# Shaping a minibinder against a DUF3168 domain-containing protein

The most distinctive residue of this site is a phenylalanine near the start of a target helix, next to a stretch of β-sheet. The target is a DUF3168 domain-containing protein from Alphaproteobacteria, and the binder is a 70-residue helical minibinder. All structures and binding outcomes here come from computational prediction, not measurement.

Target sequence: MEEELLALLSGAVAWRVSWGALGEDDSLPRAAIYRQGGERDHTMRGPAGMTSRVQIDCYGKTFAEAIGASRALRQALEGYRGGVILGAFLKSVRDDLPEDVGPLRRVSMIFSVVHRD

Starting binder: SFYQMAINIGFYADSHSPKFKPSPEFQATFSSILKLLDENPDDNFSEKTRKELTELIARALELAREIEAQ

A model of the two together, with the target as the first chain:
């Protein structure tokens, strides 16, 4: 799931998307993807599926840039079906309040991603 | 907060984007909201600015509903 999600999102935009926040590049906008956890879907039959809670943090120099980045990635991910990804559903979106995150603005999205192993 | 309302407006408009083109008035209204928010990055708005944001947000929502109804 992780490789496909990164490929989908990185291919959808011209700016950096990475798995996790680690990197030497300070380019903006940028996004970091985190898996916060997941639950195995219990069915009476069929292969094990999962619903993963995925956080996508979008960064910008301004609030407008951060929200623009979040809207672009949401459009790419929400409703996507392909490979091991069966569906992705936006659960929440919020901004971080400004100054205690440093000079950057951040808009964080939480998705439920339904996928196969 | 006004930041959260701006997020909601943008995401709402995008939910209907495949079927509707946002009007020039909606785009200008939303751009004005974002400009005011970026000029006041610390969530510290004057009473005048709060009134302007409230009016622009209400107008943007009205315009989004009109586009959806078509």
């Amino acid at each position: 799931m992780e490789e496909e999600l990164l490929a989908l999102l990185s291919g959808a935009v011209a700016w950096r998307v990475s798995w996790g926040a680690l990197g030497e590049d300070d380019s903006l906008p940028r996004a970091a993807i985190y898996r916060q956890g997941g639950e195995r879907d219990h069915t009476m039959r069929g292969p094990a599926g999962m619903t993963s809670r995925v956080q996508i943090d979008c960064y910008g120099k301004t609030f407008a840039e951060a929200i623009g980045a979040s809207r672009a990635l949401r459009q790419a991910l929400e409703g996507y079906r392909g490979g091991v990804i069966l569906g992705a559903f936006l659960k929440s979106v919020r901004d971080d309040l400004p100054e205690d995150v440093g000079p950057l603005r951040r808009v964080s999205m939480i998705f439920s991603v339904v996928h196969r192993d | 907060s006004f930041y959260q309302m701006a997020i909601n407006i943008g995401f709402y408009a995008d939910s209907h984007s495949p079927k509707f083109k946002p009007s020039p008035e909606f785009q200008a209204t939303f751009s004005s909201i974002l400009k005011l928010l970026d000029e006041n990055p610390d969530d510290n708005f004057s009473e005048k600015t709060r009134k302007e944001l409230t009016e622009l947000i209400a107008r943007a929502l009205e315009l989004a509903r009109e586009i959806e109804a078509q």

In the starting model, binder helix 1 lays Ile7 between the target's Phe63 helix and its sheet, with Phe11 alongside, while Asp14 and Ser15 meet target Arg71 and Arg74, respectively. Binder helix 3 approaches Phe63 with Leu34, Leu37 and Asp38. Every change is made to the binder, starting from the best design so far, and every residue mentioned with a number of 62 or higher is the target's.

## Helix 1 and the hydrophobic patch

When it comes to changing isoleucine 7 to lysine, phenylalanine 11 to glutamate and aspartate 42 to histidine, predicted binding gets far worse. Ile7 normally rests on target Phe63, Ile67, Val93 and Val107, and Phe11 reaches Leu90, Val93 and Met109. The variant has no reliable docked position, probably because charges are costly to bury on such a greasy surface.

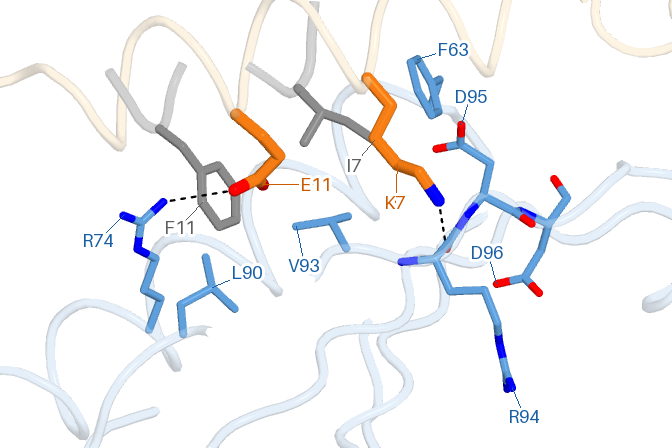
Isoleucine 7 to lysine and phenylalanine 11 to glutamate near target Phe63, Arg74, Leu90 and Val93, with old side chains gray, new ones orange and target residues blue. These views use one predicted model apiece and draw its polar contacts as dashes; the text follows the consensus of the predictions, so the two can differ.

The variant with serine 1 to histidine, phenylalanine 11 to methionine, leucine 34 to tryptophan and leucine 37 to tyrosine has an estimated affinity far below the starting design's. Its placement is uncertain. Methionine lacks Phe11's flat ring, and the larger residues on helix 3 may crowd target Phe63, where both leucines sat.

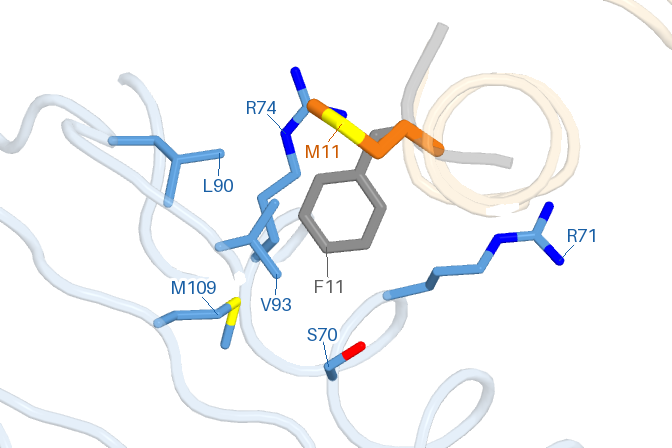
Phenylalanine 11 to methionine, overlaid on the earlier pose, by target Arg74, Leu90, Val93 and Met109.

If you change glutamine 4 to leucine, alanine 28 to serine, serine 31 to aspartate and aspartate 42 to glycine, the binder is expected to bind about as strongly. Position 4 trades a hydrogen bond to the backbone of target Val93 for packing against that residue, perhaps an even exchange. The other positions make no lasting contact, and the changes are not kept.

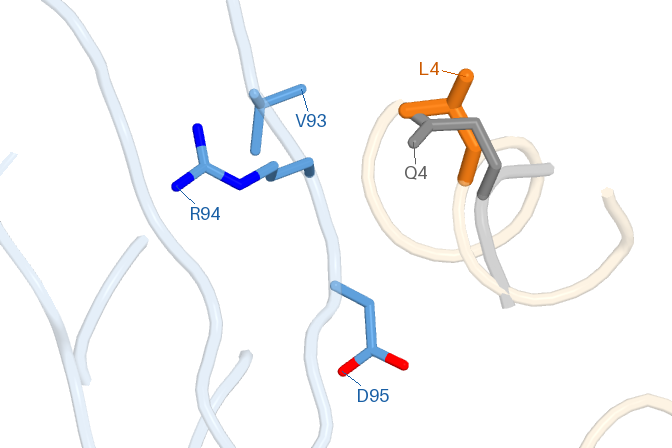
Glutamine 4 to leucine beside target Val93, Arg94 and Asp95.

After changing tyrosine 3 to histidine, isoleucine 7 to glutamine, serine 15 to tryptophan and phenylalanine 30 to tyrosine, computed binding deteriorates sharply. No convincing complex emerges. A polar amide in Ile7's hydrophobic seat is a likely cause, though replacing the Ser15 hydroxyl that bonds to target Arg74 could also matter.

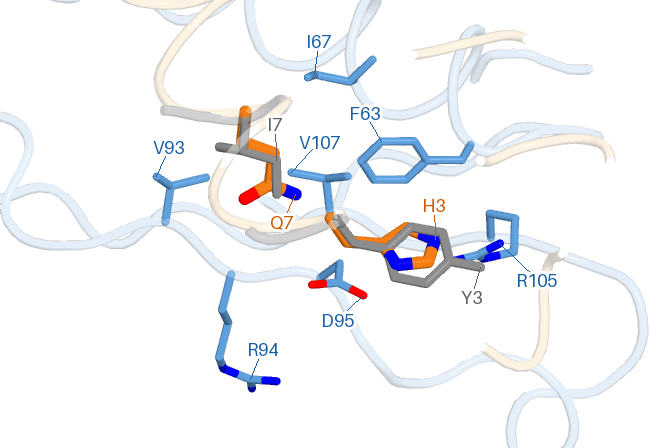
Isoleucine 7 to glutamine and tyrosine 3 to histidine, overlaid on the earlier pose, by target Phe63, Ile67, Val93 and Asp95.

## Around target Phe63

With tyrosine 3 to arginine, serine 17 to glycine and serine 23 to aspartate in place, the binder is predicted to outbind the starting design. Arg3 keeps tyrosine's contacts with target Phe63 and Asp95 and reaches Arg105, despite their like charges. Binder Pro41 gains a backbone hydrogen bond to Arg105, and Asp14 meets target Gln75. No single change can take the credit, and all three carry forward.

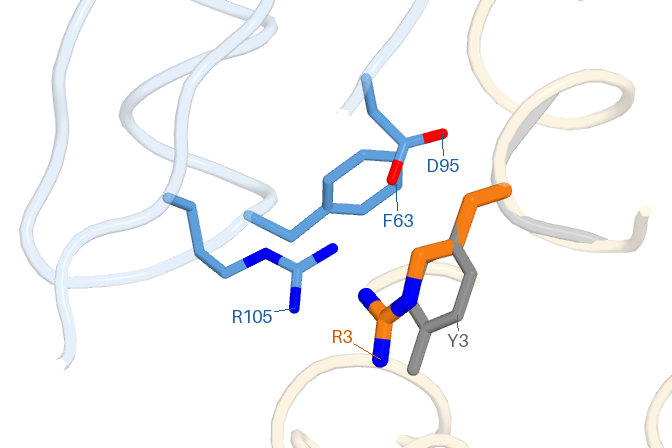
Tyrosine 3 to arginine beside target Phe63, Asp95 and Arg105.

Now, with arginine 3 to proline, glycine 10 to alanine, leucine 34 to isoleucine and aspartate 43 to asparagine, modelled binding gets better. Pro3 still touches target Phe63 and Asp95, without putting a positive charge beside Arg105. Ala10 settles against target Arg71, which glycine only grazed, and may also steady the helix. Ile34 retains the contacts with Phe63 and Ala64, while binder Gln4 adds a hydrogen bond to the Asp95 backbone. The recent Pro41 and Asp14 gains disappear, but all four changes are kept.

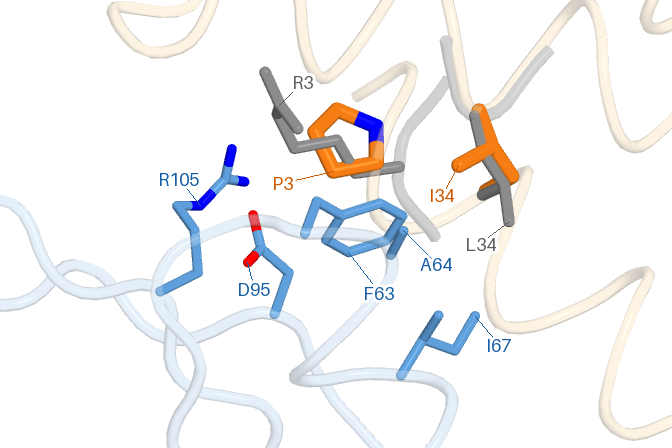
Arginine 3 to proline and leucine 34 to isoleucine around target Phe63, Ala64, Asp95 and Arg105.

For leucine 37 to phenylalanine, aspartate 38 to leucine and asparagine 43 to tyrosine, affinity is estimated to be far lower than for the best design so far. The variant cannot be placed with confidence. Asp38 hydrogen-bonds to the backbone of target Phe63 and Ala64, and a carboxylate suits the exposed NH groups at the start of a helix. Leucine cannot provide that cap, which plausibly contributes.

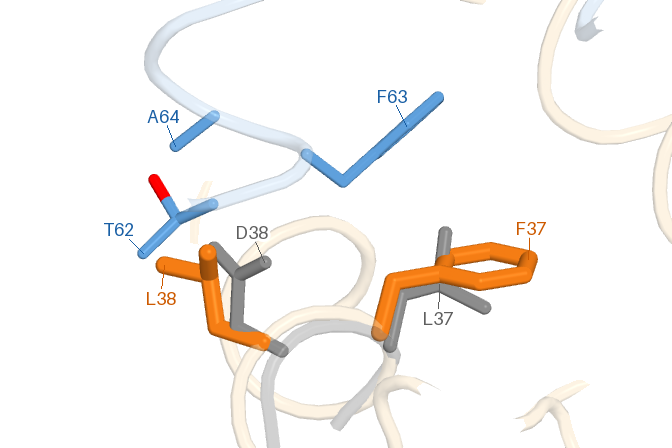
Aspartate 38 to leucine and leucine 37 to phenylalanine, overlaid on the earlier pose, by target Thr62, Phe63 and Ala64.

Change glutamine 4 to isoleucine, alanine 10 to glycine and aspartate 38 to glutamate, and the binder is expected to hold much less strongly. Glu38 keeps the capping bonds but no longer packs against target Phe63. Ile4 touches the target strand without glutamine's hydrogen bonds, and Gly10 hardly reaches Arg71. Several small losses seem to add up.

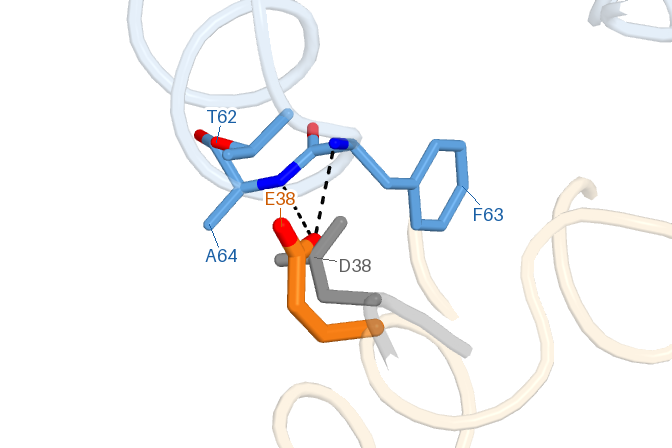
Aspartate 38 to glutamate beside target Thr62, Phe63 and Ala64.

## The contact face of helix 1 and its neighbors

After glutamine 4 to phenylalanine, phenylalanine 11 to aspartate, aspartate 14 to asparagine and asparagine 43 to valine, predicted binding falls steeply. There is no dependable pose to inspect. A short acid replaces the ring on target Leu90 and Met109, and neutral Asn14 cannot keep the salt bridge to Arg71, so either could be costly.

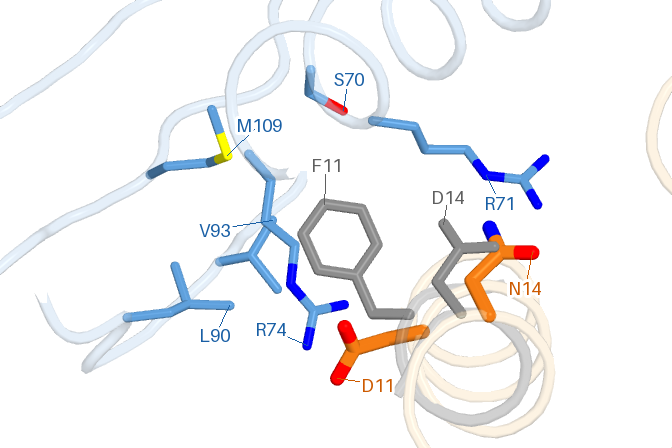
Phenylalanine 11 to aspartate and aspartate 14 to asparagine, overlaid on the earlier pose, by target Arg71, Arg74, Leu90 and Met109.

With proline 3 to methionine, alanine 6 to isoleucine and isoleucine 7 to tyrosine in place, the binder is predicted to fall far short of the best design so far. The original residues all touch target Phe63, and each replacement is larger. Crowding is a reasonable guess, but the docking is too uncertain to show it.

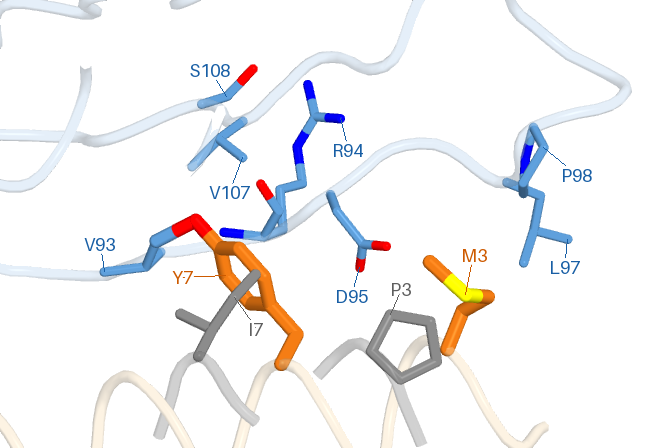
Isoleucine 7 to tyrosine and proline 3 to methionine near target Val93, Asp95, Leu97 and Val107.

As for glutamine 4 to isoleucine with phenylalanine 11 to leucine, computed binding gets much worse. Leu11 keeps target Arg74 and Leu90 but loses Ser70, Arg71, Val93 and Met109, suggesting that hydrophobicity without the ring's reach is not enough. Ile4 also gives up the hydrogen bonds to the target strand, so the blame may be shared.

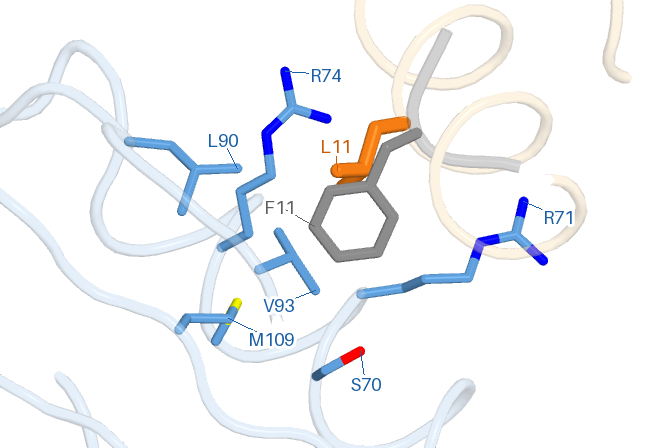
Phenylalanine 11 to leucine among target Ser70, Arg71, Arg74, Leu90, Val93 and Met109.

The variant with phenylalanine 30 to glutamine and isoleucine 34 to leucine has a lower estimated affinity than the best design so far. Leu34 still meets target Phe63 and Ala64, and Gln30 loses only glancing contact with Ile67 and Arg71. The contacts explain little here, though Phe30 might support the binder's own fold.

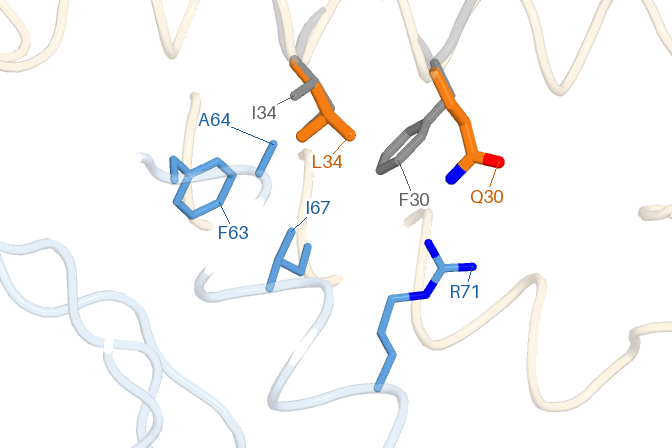
Isoleucine 34 to leucine and phenylalanine 30 to glutamine near target Phe63, Ala64, Ile67 and Arg71.

If you change alanine 6 to leucine and phenylalanine 11 to glutamine, the binder is expected to bind far more weakly. Gln11 retains only target Val93 from the ring's broad footprint. Leu6 still touches Phe63, but binder Ile7 loses target Ile67 and binder Ile34 loses Phe63, as though the surrounding packing has loosened.

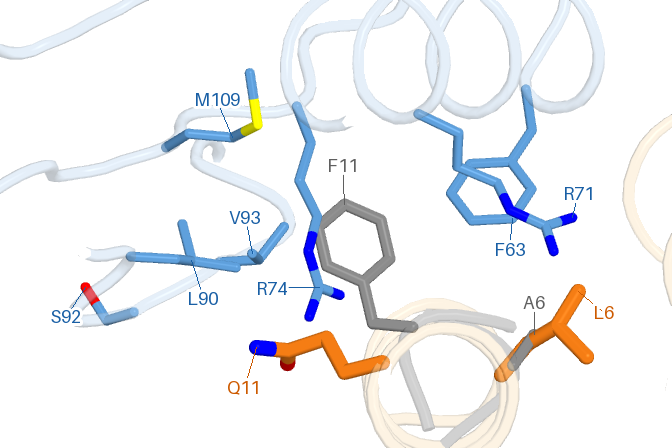
Phenylalanine 11 to glutamine and alanine 6 to leucine near target Phe63, Arg74, Leu90 and Val93.

Following isoleucine 7 to tyrosine and aspartate 14 to threonine, modelled binding deteriorates greatly. The binder finds no well-defined position. Tyrosine may be too bulky for Ile7's place among target Phe63, Val93 and Val107, and threonine has no charge to pair with Arg71.

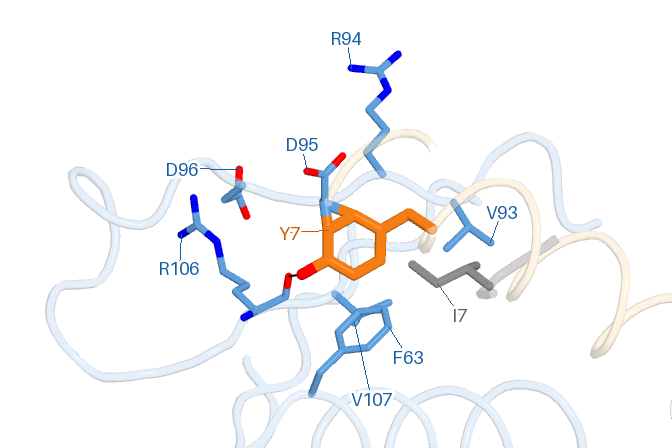
Isoleucine 7 to tyrosine near target Phe63, Val93, Asp95 and Val107.

With glutamine 4 to glycine, isoleucine 7 to phenylalanine, alanine 10 to glutamine and aspartate 14 to glutamine, the binder is predicted to trail the best design so far by a wide margin. Its pose is unreliable. Even a nonpolar ring may fit poorly at position 7, but this variant also removes the side chains that bond to the target strand and Arg71.

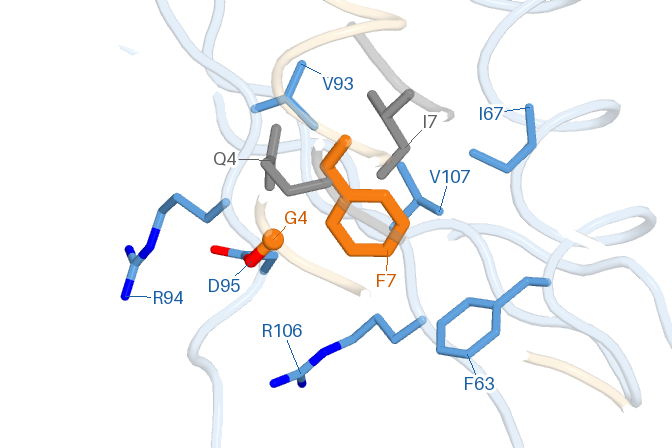
Isoleucine 7 to phenylalanine and glutamine 4 to glycine near target Phe63, Ile67, Val93 and Asp95.

## The helix cap and the surface beyond

When it comes to alanine 10 to isoleucine with aspartate 38 to glutamate, predicted binding gets worse. Ile10 still rests on target Arg71. Glu38 keeps its hydrogen bonds but loses the packing against Thr62 and Phe63, while binder Ala6 and Ile34 lose Phe63 and Ala64, respectively. Either larger side chain may be nudging the partners apart.

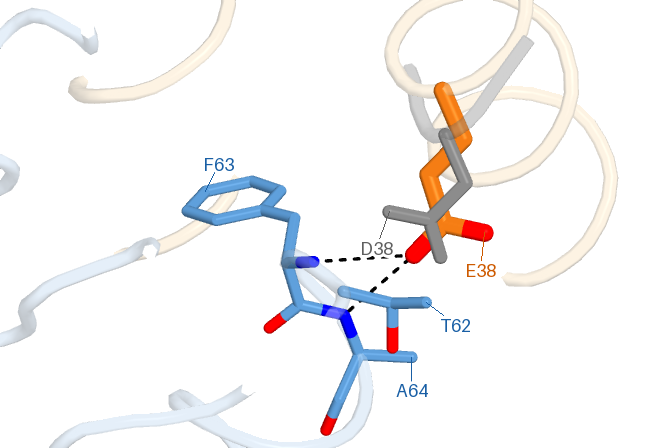
Aspartate 38 to glutamate next to target Thr62, Phe63 and Ala64.

For proline 22 to arginine with leucine 61 to arginine, affinity is estimated to be higher than for the best design so far. These positions, in binder helices 2 and 4, have no persistent contact with the target before or after, so the contacts do not explain the gain. An effect on the fold or overall charge is possible. Both changes are kept.

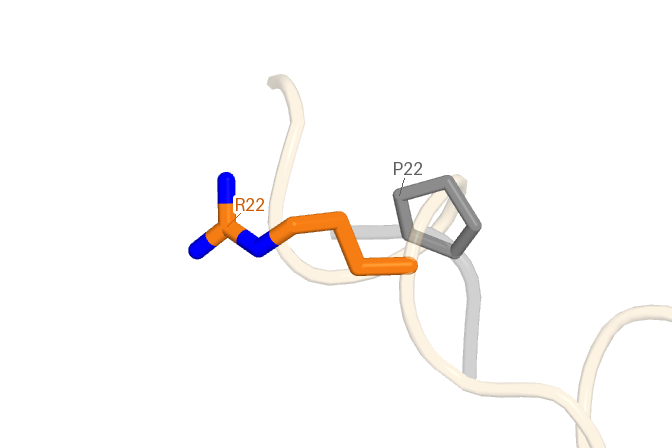
Proline 22 to arginine, with no target residue near enough to draw.

Change aspartate 38 to glutamine and proline 41 to aspartate, and the binder is expected to bind much less strongly. No trustworthy pose results. Glutamine is longer than aspartate and uncharged, so it may cap the target helix poorly. Replacing Pro41, which only brushes target Arg105, could also loosen its loop.

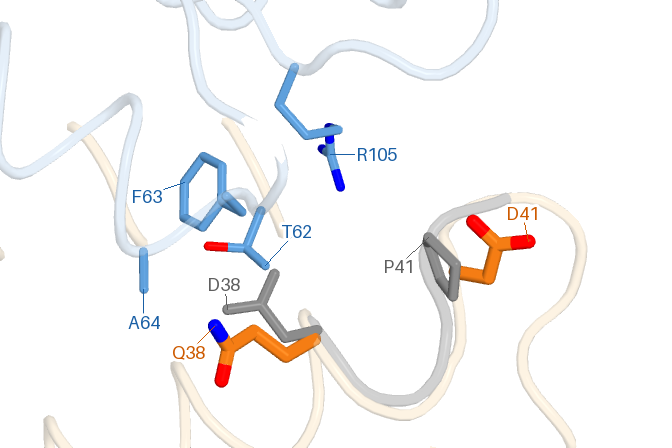
Aspartate 38 to glutamine and proline 41 to aspartate, overlaid on the earlier pose, by target Thr62, Phe63, Ala64 and Arg105.

After proline 3 to tyrosine, serine 15 to tryptophan, isoleucine 34 to methionine and aspartate 38 to isoleucine, computed binding drops heavily. The complex is again poorly defined. Isoleucine's side chain cannot hydrogen-bond to the backbone of target Phe63 and Ala64, and tryptophan may crowd Arg74, although neither effect is isolated.

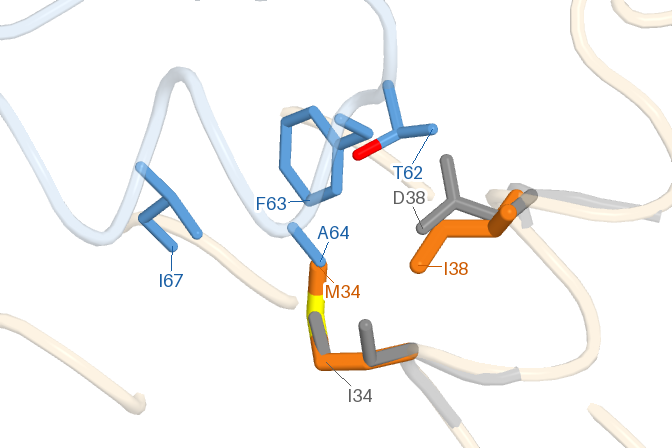
Aspartate 38 to isoleucine and isoleucine 34 to methionine, overlaid on the earlier pose, by target Thr62, Phe63, Ala64 and Ile67.

## The whole interface

The best design overall is the one that adds Arg22 and Arg61 to the previously retained Pro3, Ala10, Gly17, Asp23, Ile34 and Asn43. It is predicted to bind far better than the start, with a confidently modelled interface.

Final binder: SFPQMAINIAFYADSHGPKFKRDPEFQATFSSIIKLLDENPDNNFSEKTRKELTELIARARELAREIEAQ

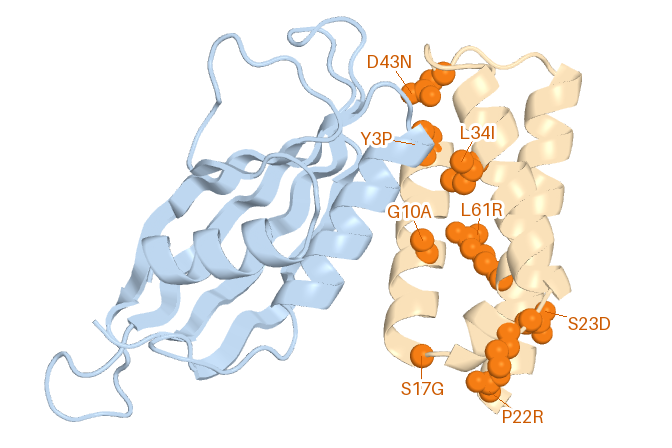
The final complex, with the target pale blue, the binder pale orange and side chains that differ from the start as orange spheres.

The predictions favor a binder built around three positions: a branched aliphatic Ile7 between the target's helix and sheet, an aromatic Phe11 reaching Leu90, Val93 and Met109, and a short, acidic Asp38 capping the Phe63 helix. Every variant that replaces one of these fares worse, although always with other changes alongside.

Around them, the models favor nonpolar Pro3, Ala6, Ile34 and Leu37 against target Phe63, and a small Ala10 against Arg71. Polar residues complete the rim, with Gln4 bonding to the target strand's backbone, Asp14 pairing with Arg71 and Ser15 bonding to Arg74. The predictions argue against polar or aromatic residues at position 7, ringless side chains at 11, longer or uncharged residues at 38, and piling extra bulk around target Phe63.